Interviewer: The target is a HicB family antitoxin from Gammaproteobacteria: MSTIKRDTKKSSSAGKSPTFQIRISPELREQLDEIVVKEGVSLGNWFKELARQELRKQGIEPKG

The starting minibinder is: SEEDEDALLEVEEEEAGGDVIIPMEFSSLEAIVLVIRRIIRKLEEIARRLSRKRAKEIRRLIRSLRRQRRRYRREVRALRSQ

Co-folded model of the target and the binder:
């Protein structure tokens, strides 16, 4: 991980944006699908929307 | 290089036992830490609504997310002490 150069306010383009992965077992996926499908979104989008909401709350511009 | 290491990590994690991997990209490590905390809070709320059996897998994910958050916090500290 080499994010020492993150002094700028905007994201480093083509560079090394930090990433994070959520690992979900098949059993957990089924459980979450039952809840998330009622909300009309895919599981991946569900997690990404949580992230966007939190970042906006903190005053951080979401990347995606 | 680092790109090769990332590719190896993604492959290893994506194909392990049929698990689903949801990658997310952020502007900073601090953003990752904040988002993981938000996700943990949401999953805890869901776990309270599920039967005890179903809550097991969500709690496992919560523990994994807590470990990942500690890892990212250590990286933030390392950057600041360098």
């Amino acid at each position: 991980m080499s994010t020492i150069k993150r002094d700028t306010k905007k994201s480093s383009s083509a560079g090394k944006s930090p990433t994070f992965q959520i690992r979900i077992s098949p059993e957990l996926r089924e459980q979450l699908d039952e809840i998330v499908v009622k909300e009309g979104v895919s599981l991946g989008n569900w997690f990404k929307e949580l992230a966007r909401q939190e970042l906006r709350k903190q005053g951080i511009e979401p990347k995606g | 290089s680092e790109e090769d290491e990332d590719a190896l990590l993604e492959v290893e994690e994506e194909e392990a036992g049929g698990d689903v991997i949801i990658p997310m990209e952020f502007s900073s490590l601090e953003a990752i830490v904040l988002v993981i905390r938000r996700i943990i809070r949401k999953l805890e709320e869901i776990a309270r609504r599920l039967s005890r059996k179903r809550a097991k897998e969500i709690r496992r994910l919560i523990r994994s997310l807590r470990r990942q958050r500690r890892r990212y916090r250590r990286e933030v500290r390392a950057l600041r002490s360098q």

Designer: All structures and outcomes here are computed predictions, not measurements.

Interviewer: The first candidate changes binder glycine 17 to methionine, arginine 54 to leucine and leucine 65 to phenylalanine. The arginine forms a salt bridge with target Glu34, and leucine 65 meets Phe20. Would binding differ?

Designer: Yes, it is predicted to weaken. The phenylalanine adds target Ile22, but the Glu34 bridge and another to Arg23 disappear, which may outweigh that gain. The start remains the working design.

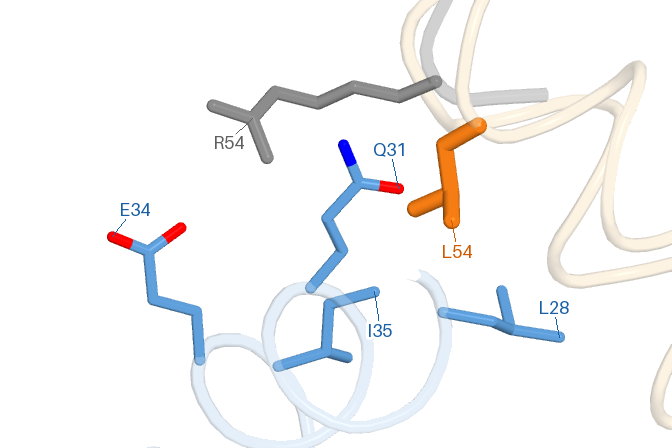
Arginine 54 to leucine near target Gln31 and Glu34, with the old side chain gray, the new orange and the target blue. Each close-up shows one of several predicted models, with close polar atoms joined by dashes; the discussion ignores those that don't recur across predictions.

Interviewer: What follows from valine 20 to glutamate, lysine 42 to glutamine and arginine 54 to phenylalanine? The valine touches target Arg29, the lysine Trp46 and Leu50, the arginine Gln31 and Glu34.

Designer: Predicted binding weakens. The glutamate pairs with target Arg29, but the Glu34 bridge goes again, possibly a shared cost.

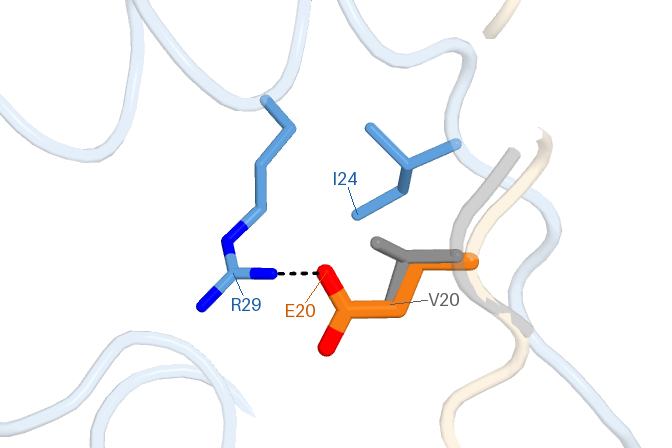
Valine 20 to glutamate, with target Ile24 and Arg29.

Interviewer: Is binding better or worse with isoleucine 36 to leucine and glutamate 75 to methionine? Only the isoleucine has a steady partner, target Phe20.

Designer: Neither; predictions are about equal. Leucine still meets that ring, so a similar hydrophobic side chain apparently serves. Neither replacement is kept.

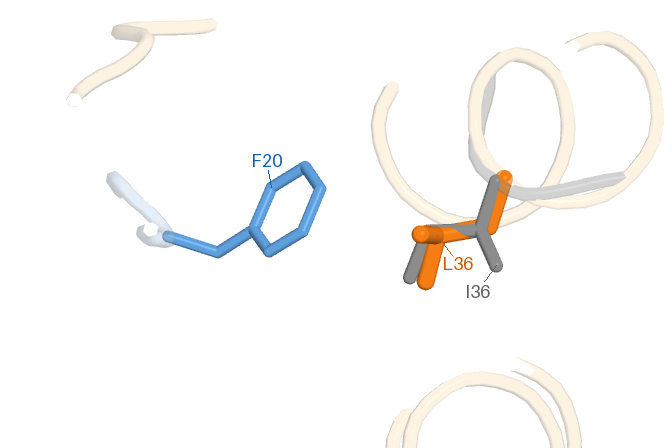
Isoleucine 36 to leucine, with target Phe20.

Interviewer: I'm curious whether aspartate 19 to leucine and proline 23 to threonine hold the target more firmly. The aspartate pairs with target Arg23, while the proline only grazes Gln21 and nearby residues.

Designer: Yes, more firmly in the prediction, and this becomes the working design. The threonine rests against target Gln21, while the leucine gives up the salt bridge and makes little contact. Threonine suits a strand and restores the backbone NH that proline lacks, which may explain the gain, though neither replacement appears alone.

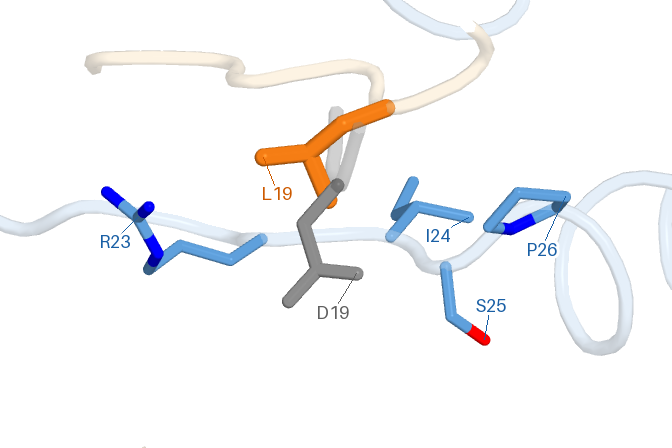
Aspartate 19 to leucine, with target Arg23, Ile24 and Ser25.

Interviewer: Are leucine 19 to phenylalanine, leucine 34 to isoleucine and arginine 71 to glutamine favourable? Leucine 34 meets target Gln58 and Ile60; the others make only glancing contact.

Designer: They look neutral in the model and are dropped. The ring lies along target Ile24, Ser25 and Pro26, so extra packing there may be worth little.

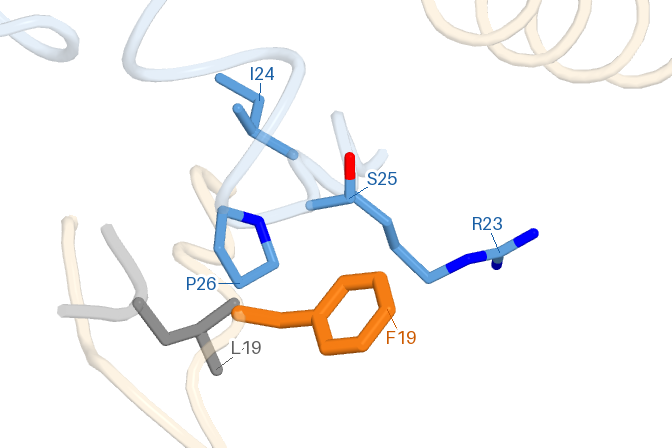
Leucine 19 to phenylalanine, with target Ile24, Ser25 and Pro26.

Interviewer: Do methionine 24 to valine, isoleucine 36 to asparagine and glutamine 68 to tyrosine disrupt association? All three originals touch target Phe20.

Designer: No, predicted association is essentially unaffected. All still reach that ring, and valine keeps the backbone hydrogen bond to it, which may suffice. The working design stands.

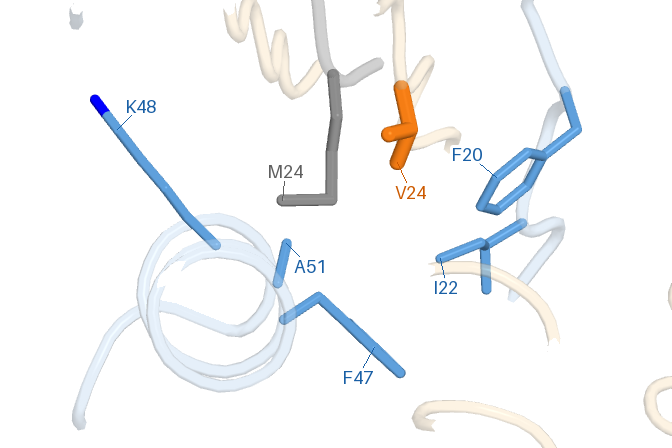
Methionine 24 to valine, with target Phe20 and Phe47.

Interviewer: Would valine 20 to alanine, glutamate 57 to methionine and leucine 61 to valine alter binding? Their target contacts include Arg29, Ser25 and Leu28, respectively.

Designer: Essentially no change is predicted, and none is kept. Side-chain contacts thin out, but alanine retains the backbone bond to target Ile24, which perhaps matters more.

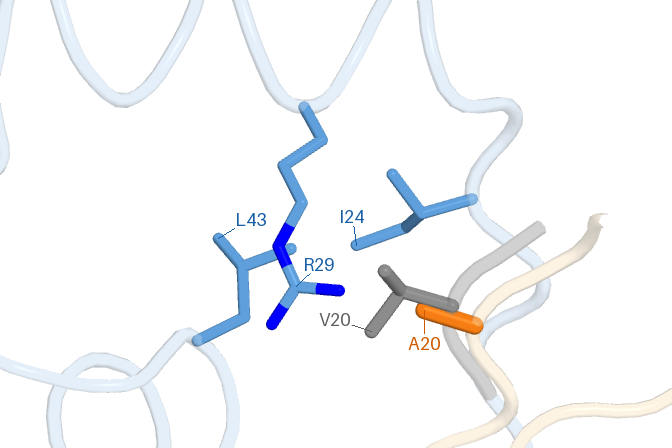
Valine 20 to alanine, with target Ile24, Arg29 and Leu43.

Interviewer: What comes of isoleucine 21 to valine and tyrosine 72 to histidine? The isoleucine lies against target Gln21 and Arg23; the tyrosine hydrogen-bonds to Thr19's backbone.

Designer: Modelled binding is about unchanged, probably because the smaller residues preserve those interactions. The working design stays.

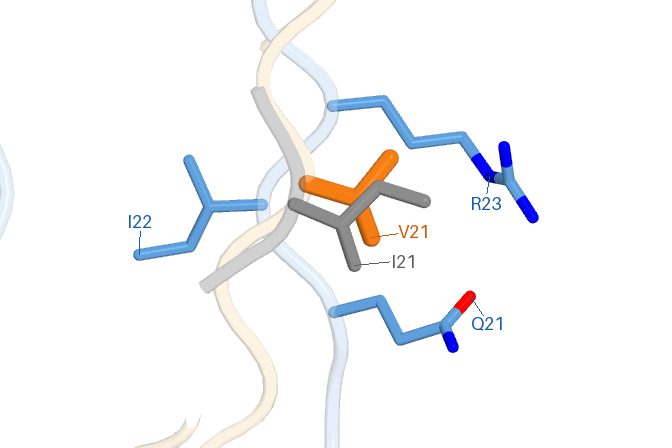
Isoleucine 21 to valine, with target Gln21 and Arg23.

Interviewer: Tell me whether serine 1 to aspartate, glutamate 25 to arginine and leucine 29 to proline leave binding better or worse. The glutamate hydrogen-bonds to target Ser17, and the leucine meets Pro18.

Designer: Neither, by prediction, so none carries forward. Proline hardly reaches target Pro18, while arginine bonds to Ser17's backbone, suggesting that this spot accepts either charge.

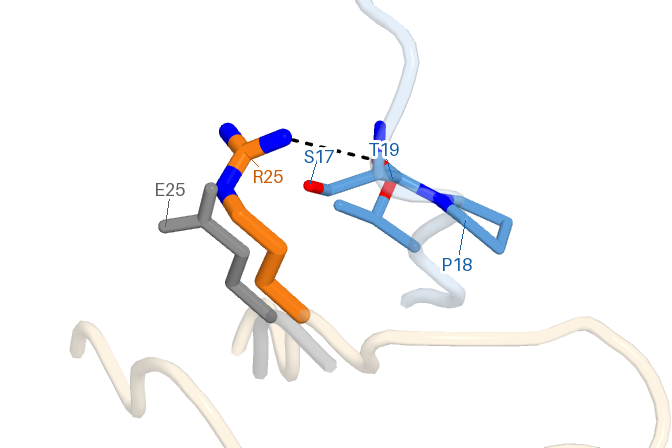
Glutamate 25 to arginine, with target Ser17 and Thr19.

Interviewer: Is the target held more firmly after valine 20 to isoleucine, valine 35 to phenylalanine and tyrosine 72 to serine? Valine 20 touches target Arg29 and Leu43; valine 35 touches Phe20, Ala51 and Leu55; the tyrosine touches Pro18 and Thr19.

Designer: No, far less firmly in the model. Serine has no lasting contact, and phenylalanine loses target Leu55. The ring may be too bulky, or the missing tyrosine may be responsible.

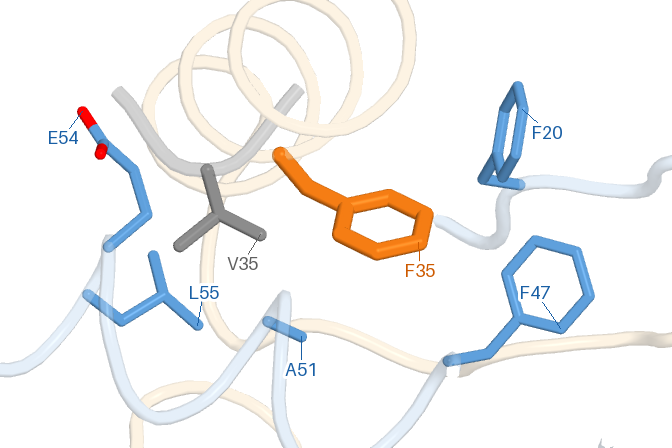
Valine 35 to phenylalanine, with target Phe20, Ala51 and Leu55.

Interviewer: Are aspartate 4 to isoleucine and isoleucine 22 to aspartate favourable or unfavourable? Aspartate 4 sits near like-charged target Glu61. Isoleucine 22 pairs backbones with target Ile22 and nestles against Leu43, Gly44 and Phe47.

Designer: Unfavourable, as computed. The binder shifts, losing its backbone bonds to target Ile22 and Ile24, and neither new residue makes much contact. That hydrophobic patch probably cannot accommodate a charge.

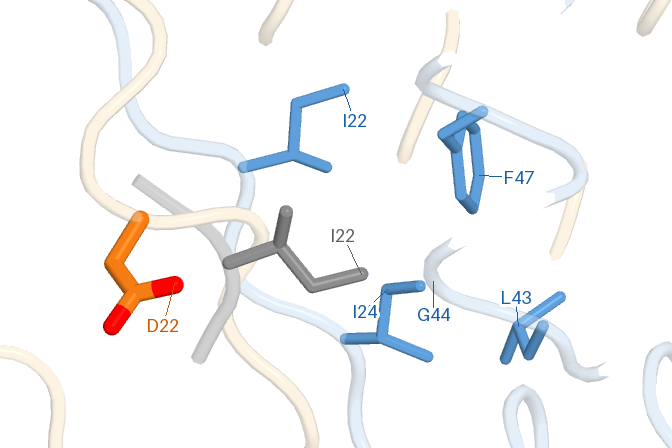
Isoleucine 22 to aspartate, with target Leu43, Gly44 and Phe47.

Interviewer: Do aspartate 4 to alanine, isoleucine 22 to tyrosine and leucine 61 to alanine disrupt association? The originals meet target Glu61, that same patch, and Ile22 and Leu28, respectively.

Designer: No, predicted association improves, making this the working design. Tyrosine keeps the strand pairing and packing, adds target Ile24 and hydrogen-bonds to Gly44's backbone. Binder Ala4 meets target Leu55 and Arg56, while binder Ala61 makes little contact. A better-filled patch and less charge repulsion could both contribute.

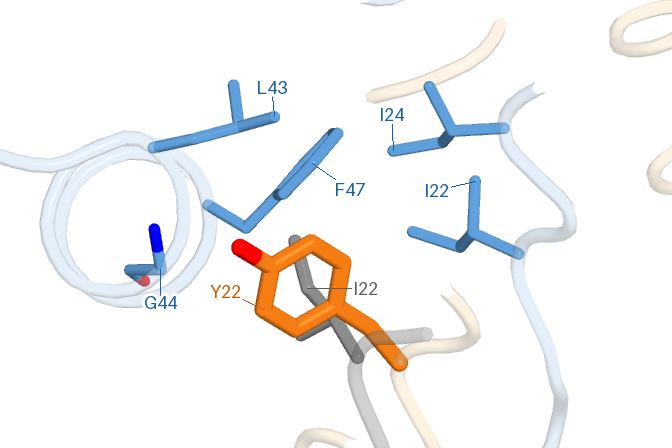
Isoleucine 22 to tyrosine, with target Ile24, Gly44 and Phe47.

Interviewer: Would methionine 24 to phenylalanine, glutamate 25 to threonine and alanine 61 to asparagine change binding? The methionine touches target Phe20 and Phe47, the glutamate bonds to Ser17, and the alanine skims Leu28.

Designer: Yes, weaker binding is expected. The ring adds target Ile22 and asparagine bonds to Arg23's backbone, while the Ser17 bond disappears. These mixed contacts don't clearly explain the decline.

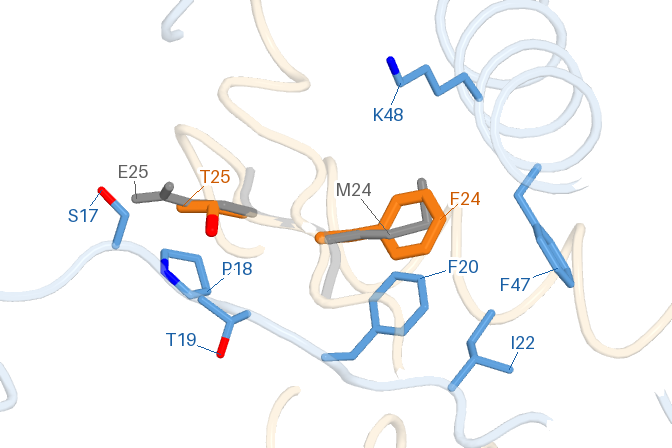
Methionine 24 to phenylalanine and glutamate 25 to threonine, with target Ser17, Phe20 and Phe47.

Interviewer: What consequence do leucine 34 to lysine and alanine 61 to isoleucine have? The leucine rests on target Gln58; the alanine brushes Arg23 and Leu28.

Designer: Computed binding weakens. Lysine hydrogen-bonds to target Gln58, but binder Arg37 loses its bridge to target Glu54, and binder Tyr22 its bond to target Gly44. Those indirect losses may dominate.

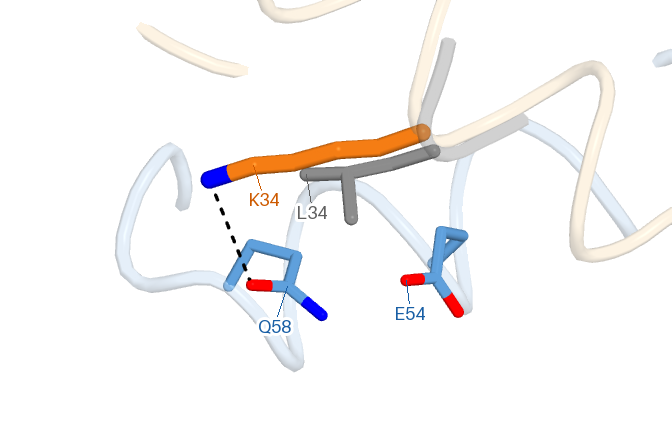
Leucine 34 to lysine, with target Glu54 and Gln58.

Interviewer: Is binding better or worse with leucine 8 to serine and lysine 42 to arginine? The leucine touches target Lys48, the lysine Trp46 and Leu50.

Designer: Worse, the model predicts. Arginine adds a salt bridge to target Glu39, but serine makes no steady contact and the bond to target Gly44 goes again, plausibly costing more.

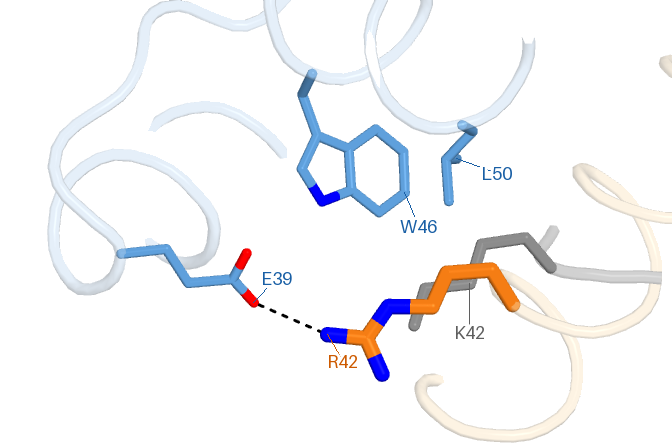
Lysine 42 to arginine, with target Glu39, Trp46 and Leu50.

Interviewer: I wonder whether valine 20 to tryptophan, leucine 43 to tryptophan and glutamate 57 to serine give a firmer hold. The valine pairs with target Ile24, the leucine grazes Leu32, and the glutamate bonds to Ser25.

Designer: No, the predicted hold loosens. Binder Trp43 reaches target Leu28, Leu32, Trp46 and Phe47, yet the bonds to Ser25 and Gly44 and some Phe20 packing vanish. The added bulk may disturb the fit.

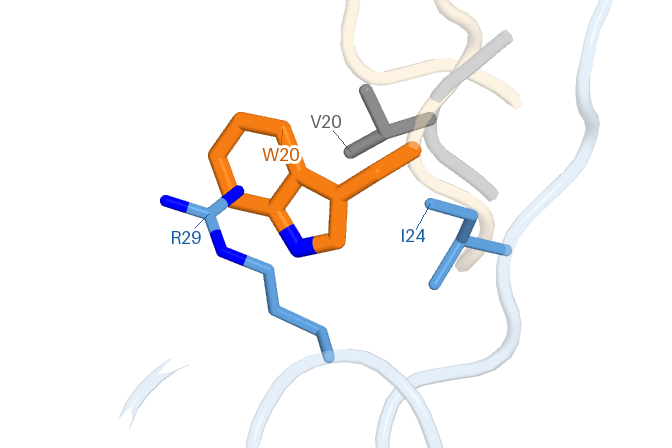
Valine 20 to tryptophan, with target Ile24 and Arg29.

Interviewer: Which design is best overall?

Designer: The one carrying aspartate 4 to alanine, aspartate 19 to leucine, isoleucine 22 to tyrosine, proline 23 to threonine and leucine 61 to alanine. It is predicted to bind far better than the start, with a confidently modelled interface.

Its sequence is: SEEAEDALLEVEEEEAGGLVIYTMEFSSLEAIVLVIRRIIRKLEEIARRLSRKRAKEIRRAIRSLRRQRRRYRREVRALRSQ

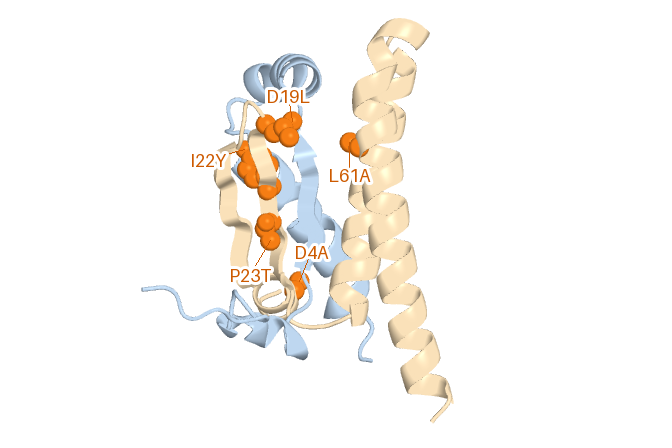
The final complex, with the target pale blue, the binder pale orange and side chains that differ from the start as orange spheres.

Interviewer: What does this target want from a binder?

Designer: The predictions favour a strand whose residues 20, 22, 24 and 26 pair with the backbone of target Ile24, Ile22, Phe20 and Pro18. They prefer binder Tyr22 against the patch around target Phe47, strand-friendly Thr23 in the binder, and uncharged residues at its positions 4 and 19, although each arrives alongside other replacements.

In the binder's helices, they favour moderately sized hydrophobic residues at 32, 35 and 39 around target Phe20, arginines at 37 and 38 facing target Glu54, and a hydrogen-bonding ring at 72 reaching target Thr19. Binder positions 21, 25 and 36 look more forgiving.

Judging from grouped replacements, they discourage a negative charge at binder position 22, large rings at 35 or 43, and shrinking 8 or 72 to serine. An added salt bridge or larger side chain is not expected to help if it costs the existing fit.